Scientist: The site's only aromatic residue is a tyrosine, on a strand in acidic surroundings. It belongs to our target, a bacterial DUF2283 domain-containing protein.

Target: MKIQYDVEVDALYIEFRPLESGTAENKDLSEDVIANYGPDGKLAGLEILNASVVLGEKLHKVIVEVTPVQHTVQTA

Starting antibody Fv: VH: EVQLVESGGGLVKPGGSLRLSCAASGYTVSNYFPHWVRQAPGKGLEWIGYIYAKRGIIHYNEKFKTRFTISVDKAKNSAYLQMNSLRAEDTAVYYCTRFTPFQKPFQYWGQGTLVTVSS VL: DIQMTQSPSSLSASVGDRVTITCRASEDIDDNLAWYQQKPGKVPKLLIYDADKLQTGVPSRFSGTGSGTDYTLTISSLQPEDVATYFCQQYYTPPYTFGQGTKLEIK

Colleague: All structures and binding effects here are computed, not measured. Numbering runs sequentially along each chain. Binder positions are marked VH or VL, and unmarked residues are the target's.

Scientist: After N to V at VH position 31 and Q to L at VL position 55, is binding more or less avid?

Colleague: Less, the prediction says. In CDR-H1, VH V31 trades a hydrogen bond to E31's backbone for wider packing against D28, E31, I34 and L49. In CDR-L2, leucine cannot make glutamine's hydrogen bonds to T23, and VL L54 loses its backbone bond to G22. Loosening that target loop may be the cost.

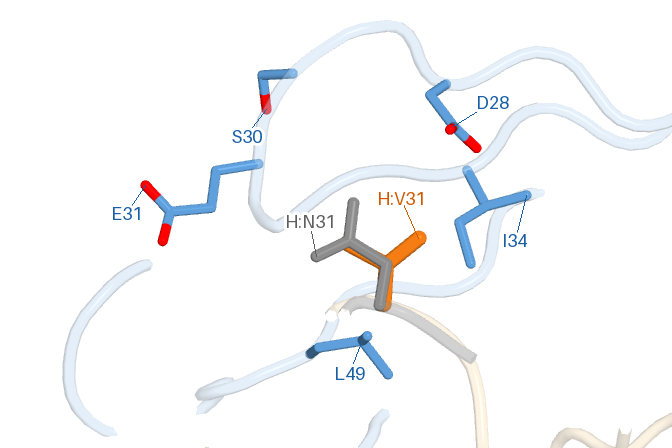
N to V at VH position 31 near target D28, E31, I34 and L49, with the old side chain gray, the new orange and the target blue. Here and below, any dashes link polar atoms that lie close in one sampled model; a bond that most other predictions lack is treated as absent in the text.

Scientist: What do Y to W at VH position 52 and F to M at VH position 102 do to affinity?

Colleague: They lower it sharply in the model, leaving no reliable pose. VH Y52 in CDR-H2 normally rests on V9, while VH F102 in CDR-H3 nestles against D6, A11, L12, E47 and that tyrosine, Y13. Tryptophan may crowd its spot, or methionine may poorly replace a flat ring.

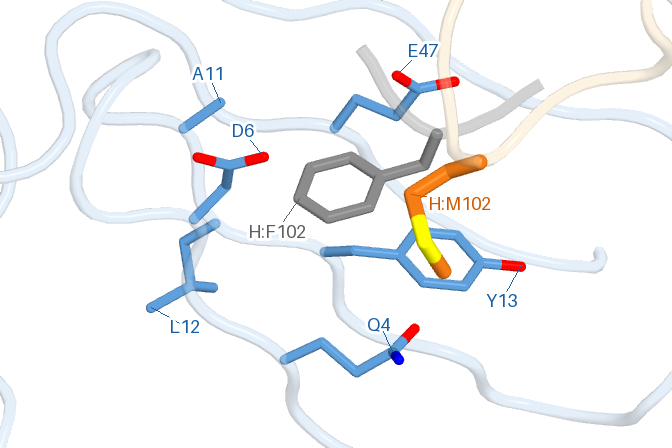
F to M at VH position 102, overlaid on the earlier pose, near target D6, A11, Y13 and E47.

Scientist: Does N to V at VH position 31, with Y to T at VL position 49, weaken the interaction?

Colleague: No, predicted binding is essentially unaffected, so the starting design stays. The valine packs as before. The framework threonine bonds to S21's backbone where tyrosine reached G22's, and VL L54 and VL Q55 lose hydrogen bonds to that loop. Gains and losses may cancel.

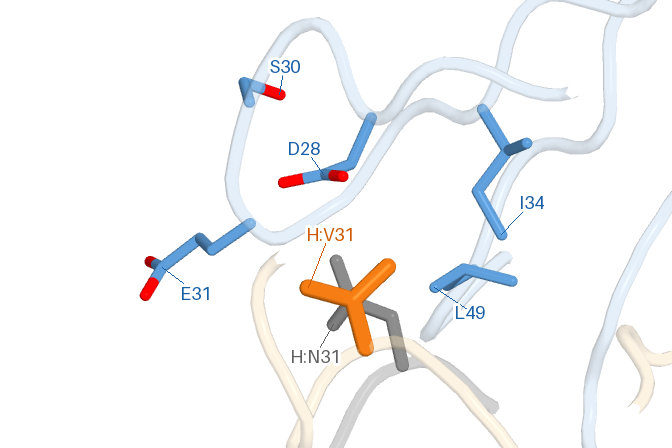
N to V at VH position 31 beside target D28, E31, I34 and L49.

Scientist: Which binds more tightly, the working design or a variant with R to L at VH position 55 and I to Y at VH position 57?

Colleague: The working design, by prediction. The tyrosine bonds to E8's backbone, where isoleucine only packed against E8. Leucine keeps arginine's contact with V9 but loses D10, and removing a positive charge beside that aspartate plausibly hurts.

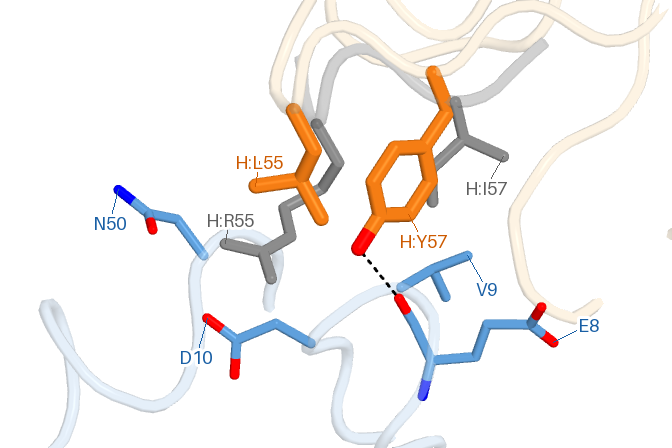
R to L at VH position 55 and I to Y at VH position 57, near target E8, V9 and D10.

Scientist: Should T to D at VH position 28 and F to Y at VH position 102 go into affinity maturation?

Colleague: No, they are predicted to undermine binding badly, and the pose becomes uncertain. VH T28 hydrogen-bonds to target D28, which an aspartate could repel. Tyrosine's hydroxyl might also fit poorly where the phenylalanine packs.

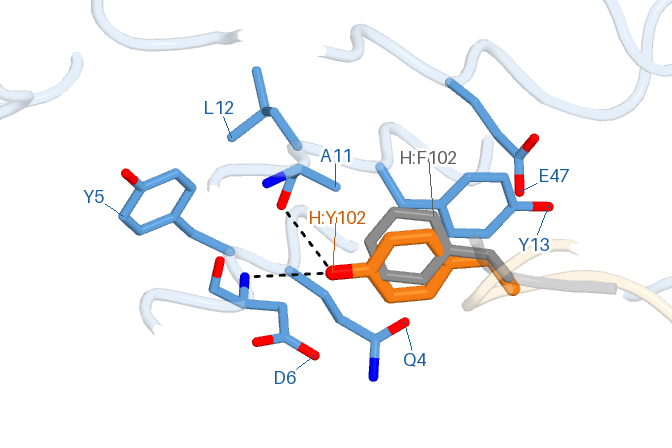
F to Y at VH position 102 among target D6, A11, Y13 and E47.

Scientist: With R to K at VH position 55 and P to Y at VH position 105, should we expect to keep, gain or lose binding?

Colleague: Likely gain, so both enter the working design. Arginine lay against V9 and D10, whereas lysine forms a salt bridge with D10 and a hydrogen bond to N50. In CDR-H3, tyrosine packs against T23, which proline only grazed, and VL T56 gains a bond to T23's backbone. Either edit could be responsible.

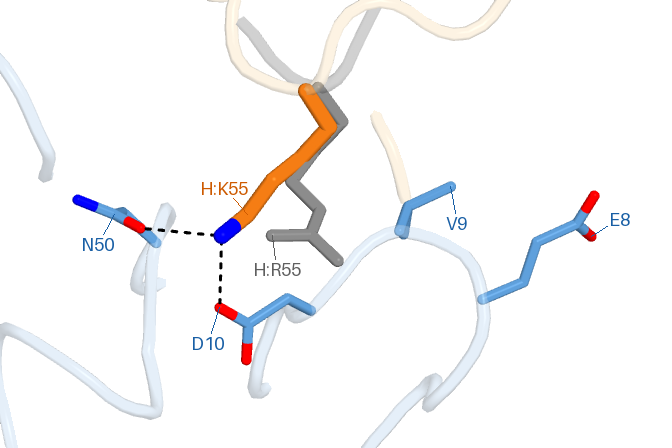
R to K at VH position 55 near target V9, D10 and N50.

Scientist: After F to L at VH position 102 and Y to L at VH position 105, is binding more or less avid?

Colleague: Far less, the model suggests, and it cannot place the binder with confidence. The leucines remain hydrophobic but may lack the breadth of the rings that met Y13 and T23.

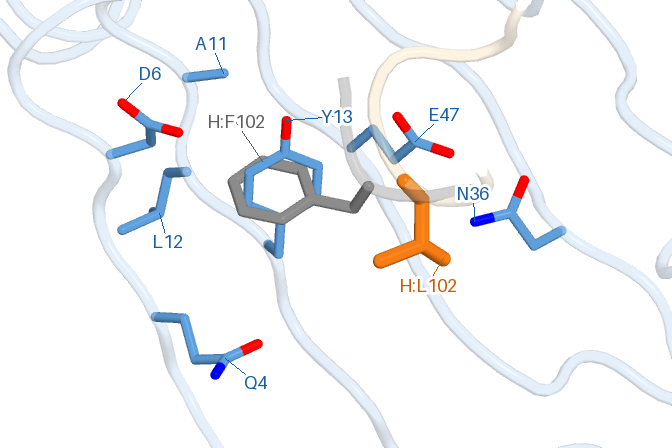
F to L at VH position 102 among target D6, A11, Y13 and E47.

Scientist: What do T to V at VH position 100 and Y to K at VH position 105 do to affinity?

Colleague: Predicted affinity plunges, with no dependable pose. VH T100 packs against N26 and I34 and hydrogen-bonds to E47. Valine is similar in shape but lacks the hydroxyl, while lysine removes the ring from T23. Either loss could matter.

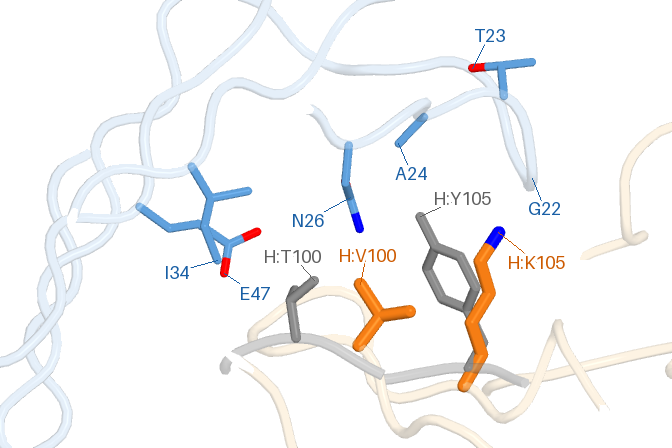
T to V at VH position 100 and Y to K at VH position 105, near target T23, N26, I34 and E47.

Scientist: Do Y to F at VH position 27 and I to V at VH position 57 weaken the interaction?

Colleague: No, the computed interaction hardly changes, and neither edit is kept. Both rings merely brush D28. Valine retains E8 but gives up V9, which VH K55 now touches, perhaps compensating.

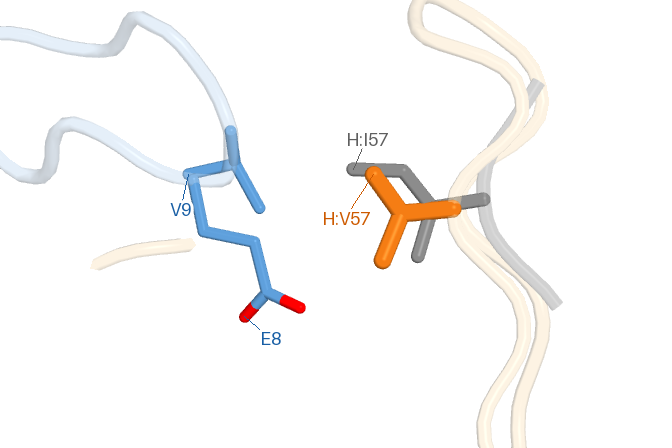
I to V at VH position 57 beside target E8 and V9.

Scientist: Which binds more tightly, the working design or one with Q to H at VH position 103 and Q to L at VH position 107?

Colleague: Neither; they look equivalent in the model, so the glutamines stay. Histidine turns glancing contacts into packing against Y13 and N36 and a hydrogen bond to E47. Leucine forfeits a hydrogen bond to T23, possibly offsetting that.

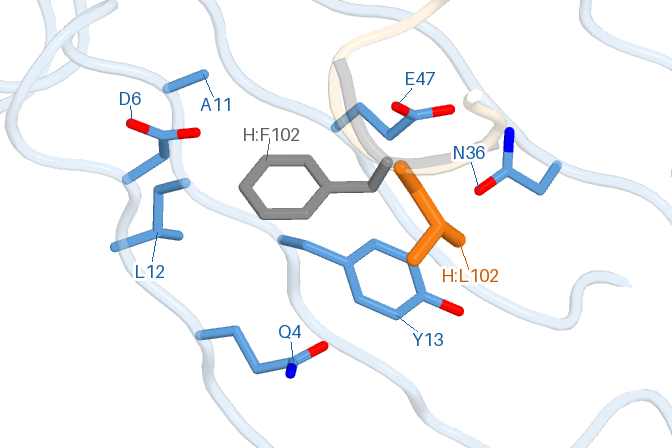
F to L at VH position 102 near target D6, A11, Y13 and E47.

Scientist: Consider also Y to S at VH position 52 with F to L at VH position 102. Should those go forward?

Colleague: No, predicted binding falls steeply and no convincing pose emerges. Serine is probably too short to cover V9, and leucine again removes the ring beside Y13.

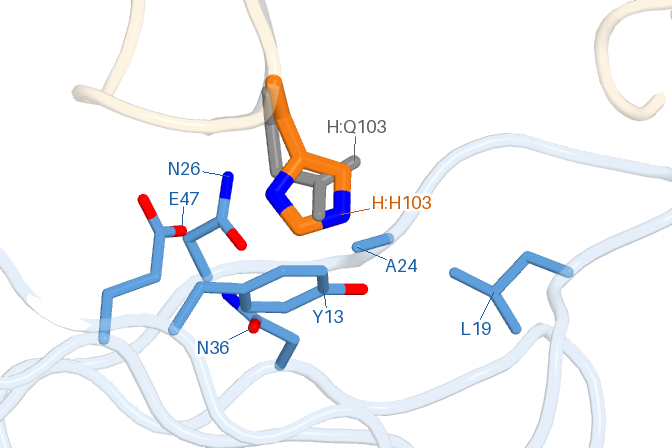
Q to H at VH position 103 near target Y13, N36 and E47.

Scientist: With N to V at VH position 31 and Y to D at VL position 92, do we keep, gain or lose binding?

Colleague: A gain is expected, and both join the working design. Valine again spreads across D28, E31, I34 and L49. VH Y32 adds a bond to D28's backbone, and VH K104 a salt bridge with D6. Neither residue at VL position 92, in CDR-L3, touches the target consistently, so contacts don't explain its role.

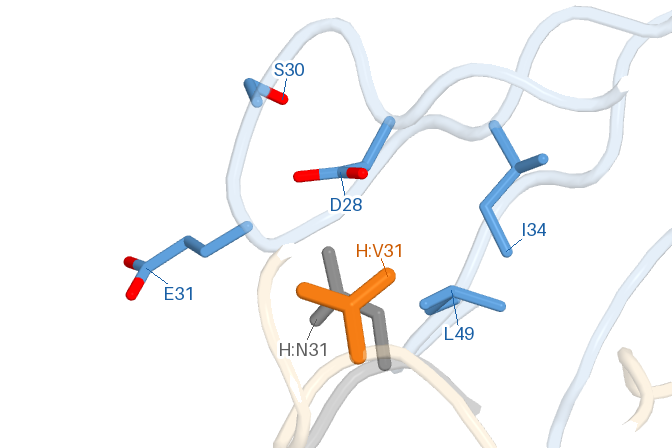
N to V at VH position 31 near target D28, E31, I34 and L49.

Scientist: After K to R at VH position 55 and Q to D at VH position 103, is binding more or less avid?

Colleague: Much less, by prediction, with the pose unresolved. Lysine's bonds to D10 and N50 are at stake, but the starting design accommodates arginine. I suspect the aspartate more, since it puts negative charge near E47.

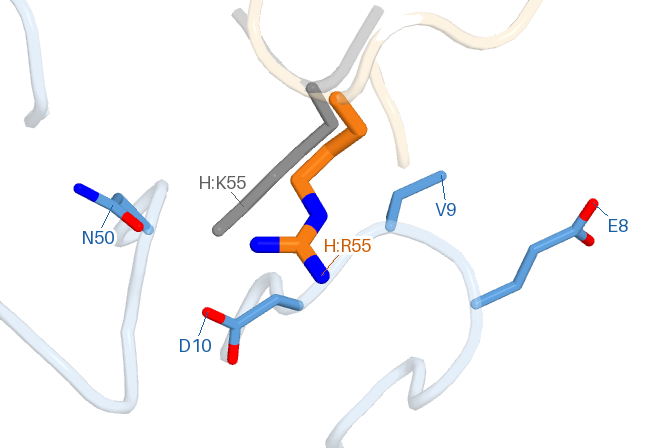
K to R at VH position 55 beside target D10 and N50.

Scientist: What do V to N at VH position 31 and Q to K at VH position 107 do to affinity?

Colleague: They lower it in the model. Lysine keeps glutamine's bonds to T23 and A24 and even adds a salt bridge with E25. Asparagine regains E31's backbone but loses packing against D28 and I34, and VH Y32 loses its bond to D28's backbone. That hints at valine's value without isolating it.

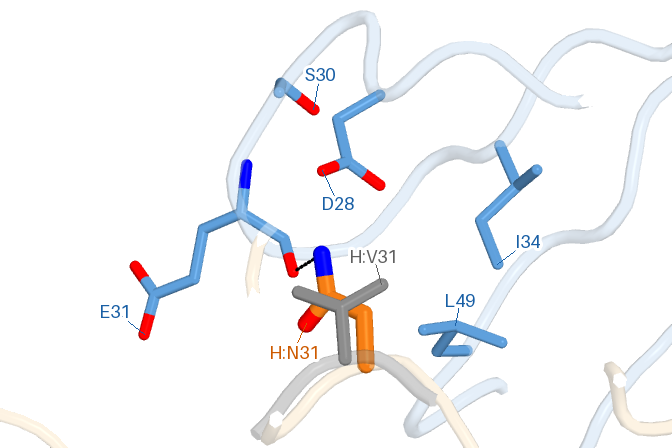
V to N at VH position 31 near target D28, E31, I34 and L49.

Scientist: Do Y to Q at VH position 32 and K to Y at VH position 55 weaken the interaction?

Colleague: Yes, severely, the prediction says, and it yields no trustworthy pose. VH Y32 both bonds to D28 and packs against I34, a double role glutamine may not fill. Tyrosine also cannot replace lysine's salt bridge with D10.

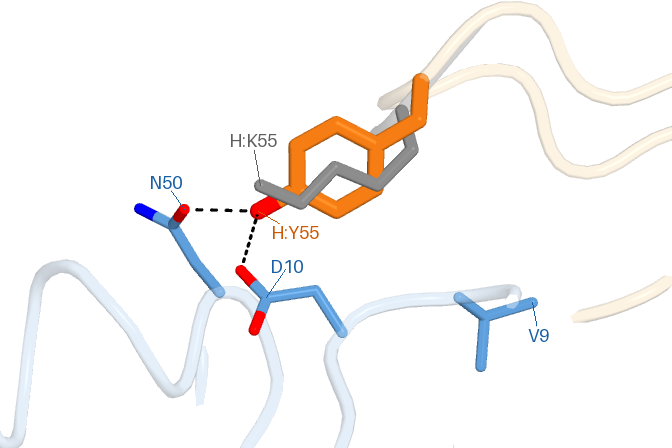
K to Y at VH position 55 near target V9, D10 and N50.

Scientist: Which binds more tightly, the working design or one with F to G at VH position 33 and Q to M at VH position 107?

Colleague: The working design, by a wide predicted margin; the variant's placement is unclear. Glycine removes a ring from V9 and may loosen CDR-H1, while methionine lacks the amide suited to bonding with T23 and A24.

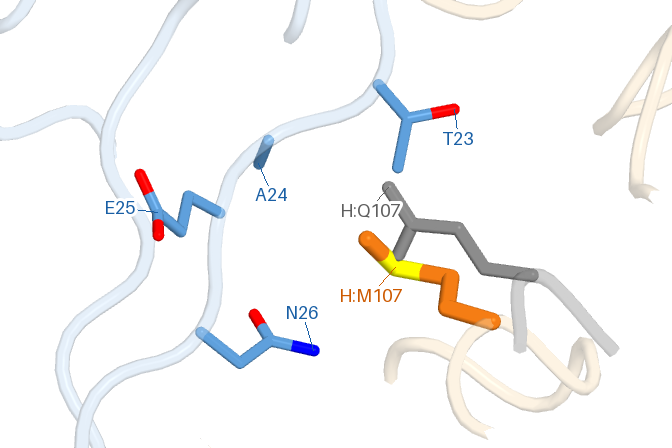
Q to M at VH position 107 near target T23, A24 and E25.

Scientist: Which design is best overall?

Colleague: The one carrying VH V31, VH K55, VH Y105 and VL D92. It is predicted to bind far better than the start, though its modelled interface is only moderately certain.

Final design: VH: EVQLVESGGGLVKPGGSLRLSCAASGYTVSVYFPHWVRQAPGKGLEWIGYIYAKKGIIHYNEKFKTRFTISVDKAKNSAYLQMNSLRAEDTAVYYCTRFTPFQKYFQYWGQGTLVTVSS VL: DIQMTQSPSSLSASVGDRVTITCRASEDIDDNLAWYQQKPGKVPKLLIYDADKLQTGVPSRFSGTGSGTDYTLTISSLQPEDVATYFCQQYDTPPYTFGQGTKLEIK

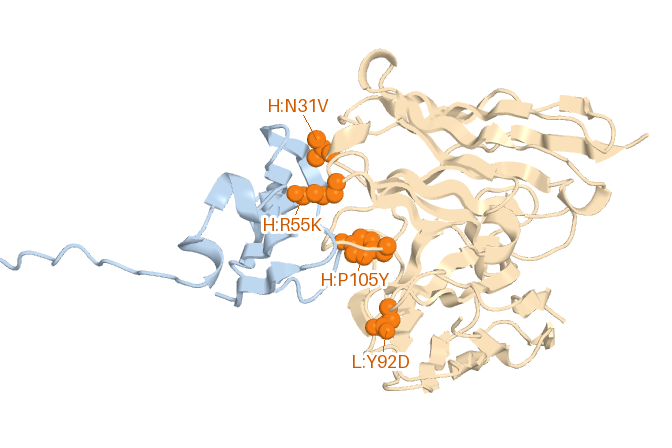
The final complex, with the target pale blue, the binder pale orange and side chains differing from the start as orange spheres.

Scientist: So what does this target want from a binder?

Colleague: The edits come in pairs, so individual roles are inferred. The predictions favor VH F102 against A11 and Y13, rings at VH positions 33 and 52 over V9, and VH V31 against I34 and L49. They favor hydroxyls on VH T28 and VH Y32 for D28 and on VH T100 for E47, with VH K55 facing D10. Around T23, they favor VH Y105 for packing, and VH Q107 and VL Q55 for hydrogen bonds.

They argue against placing acidic side chains near D28 or E47, stripping hydrogen bonds from the loop around T23, and replacing VH F102, since every variant that does so has much weaker predicted binding.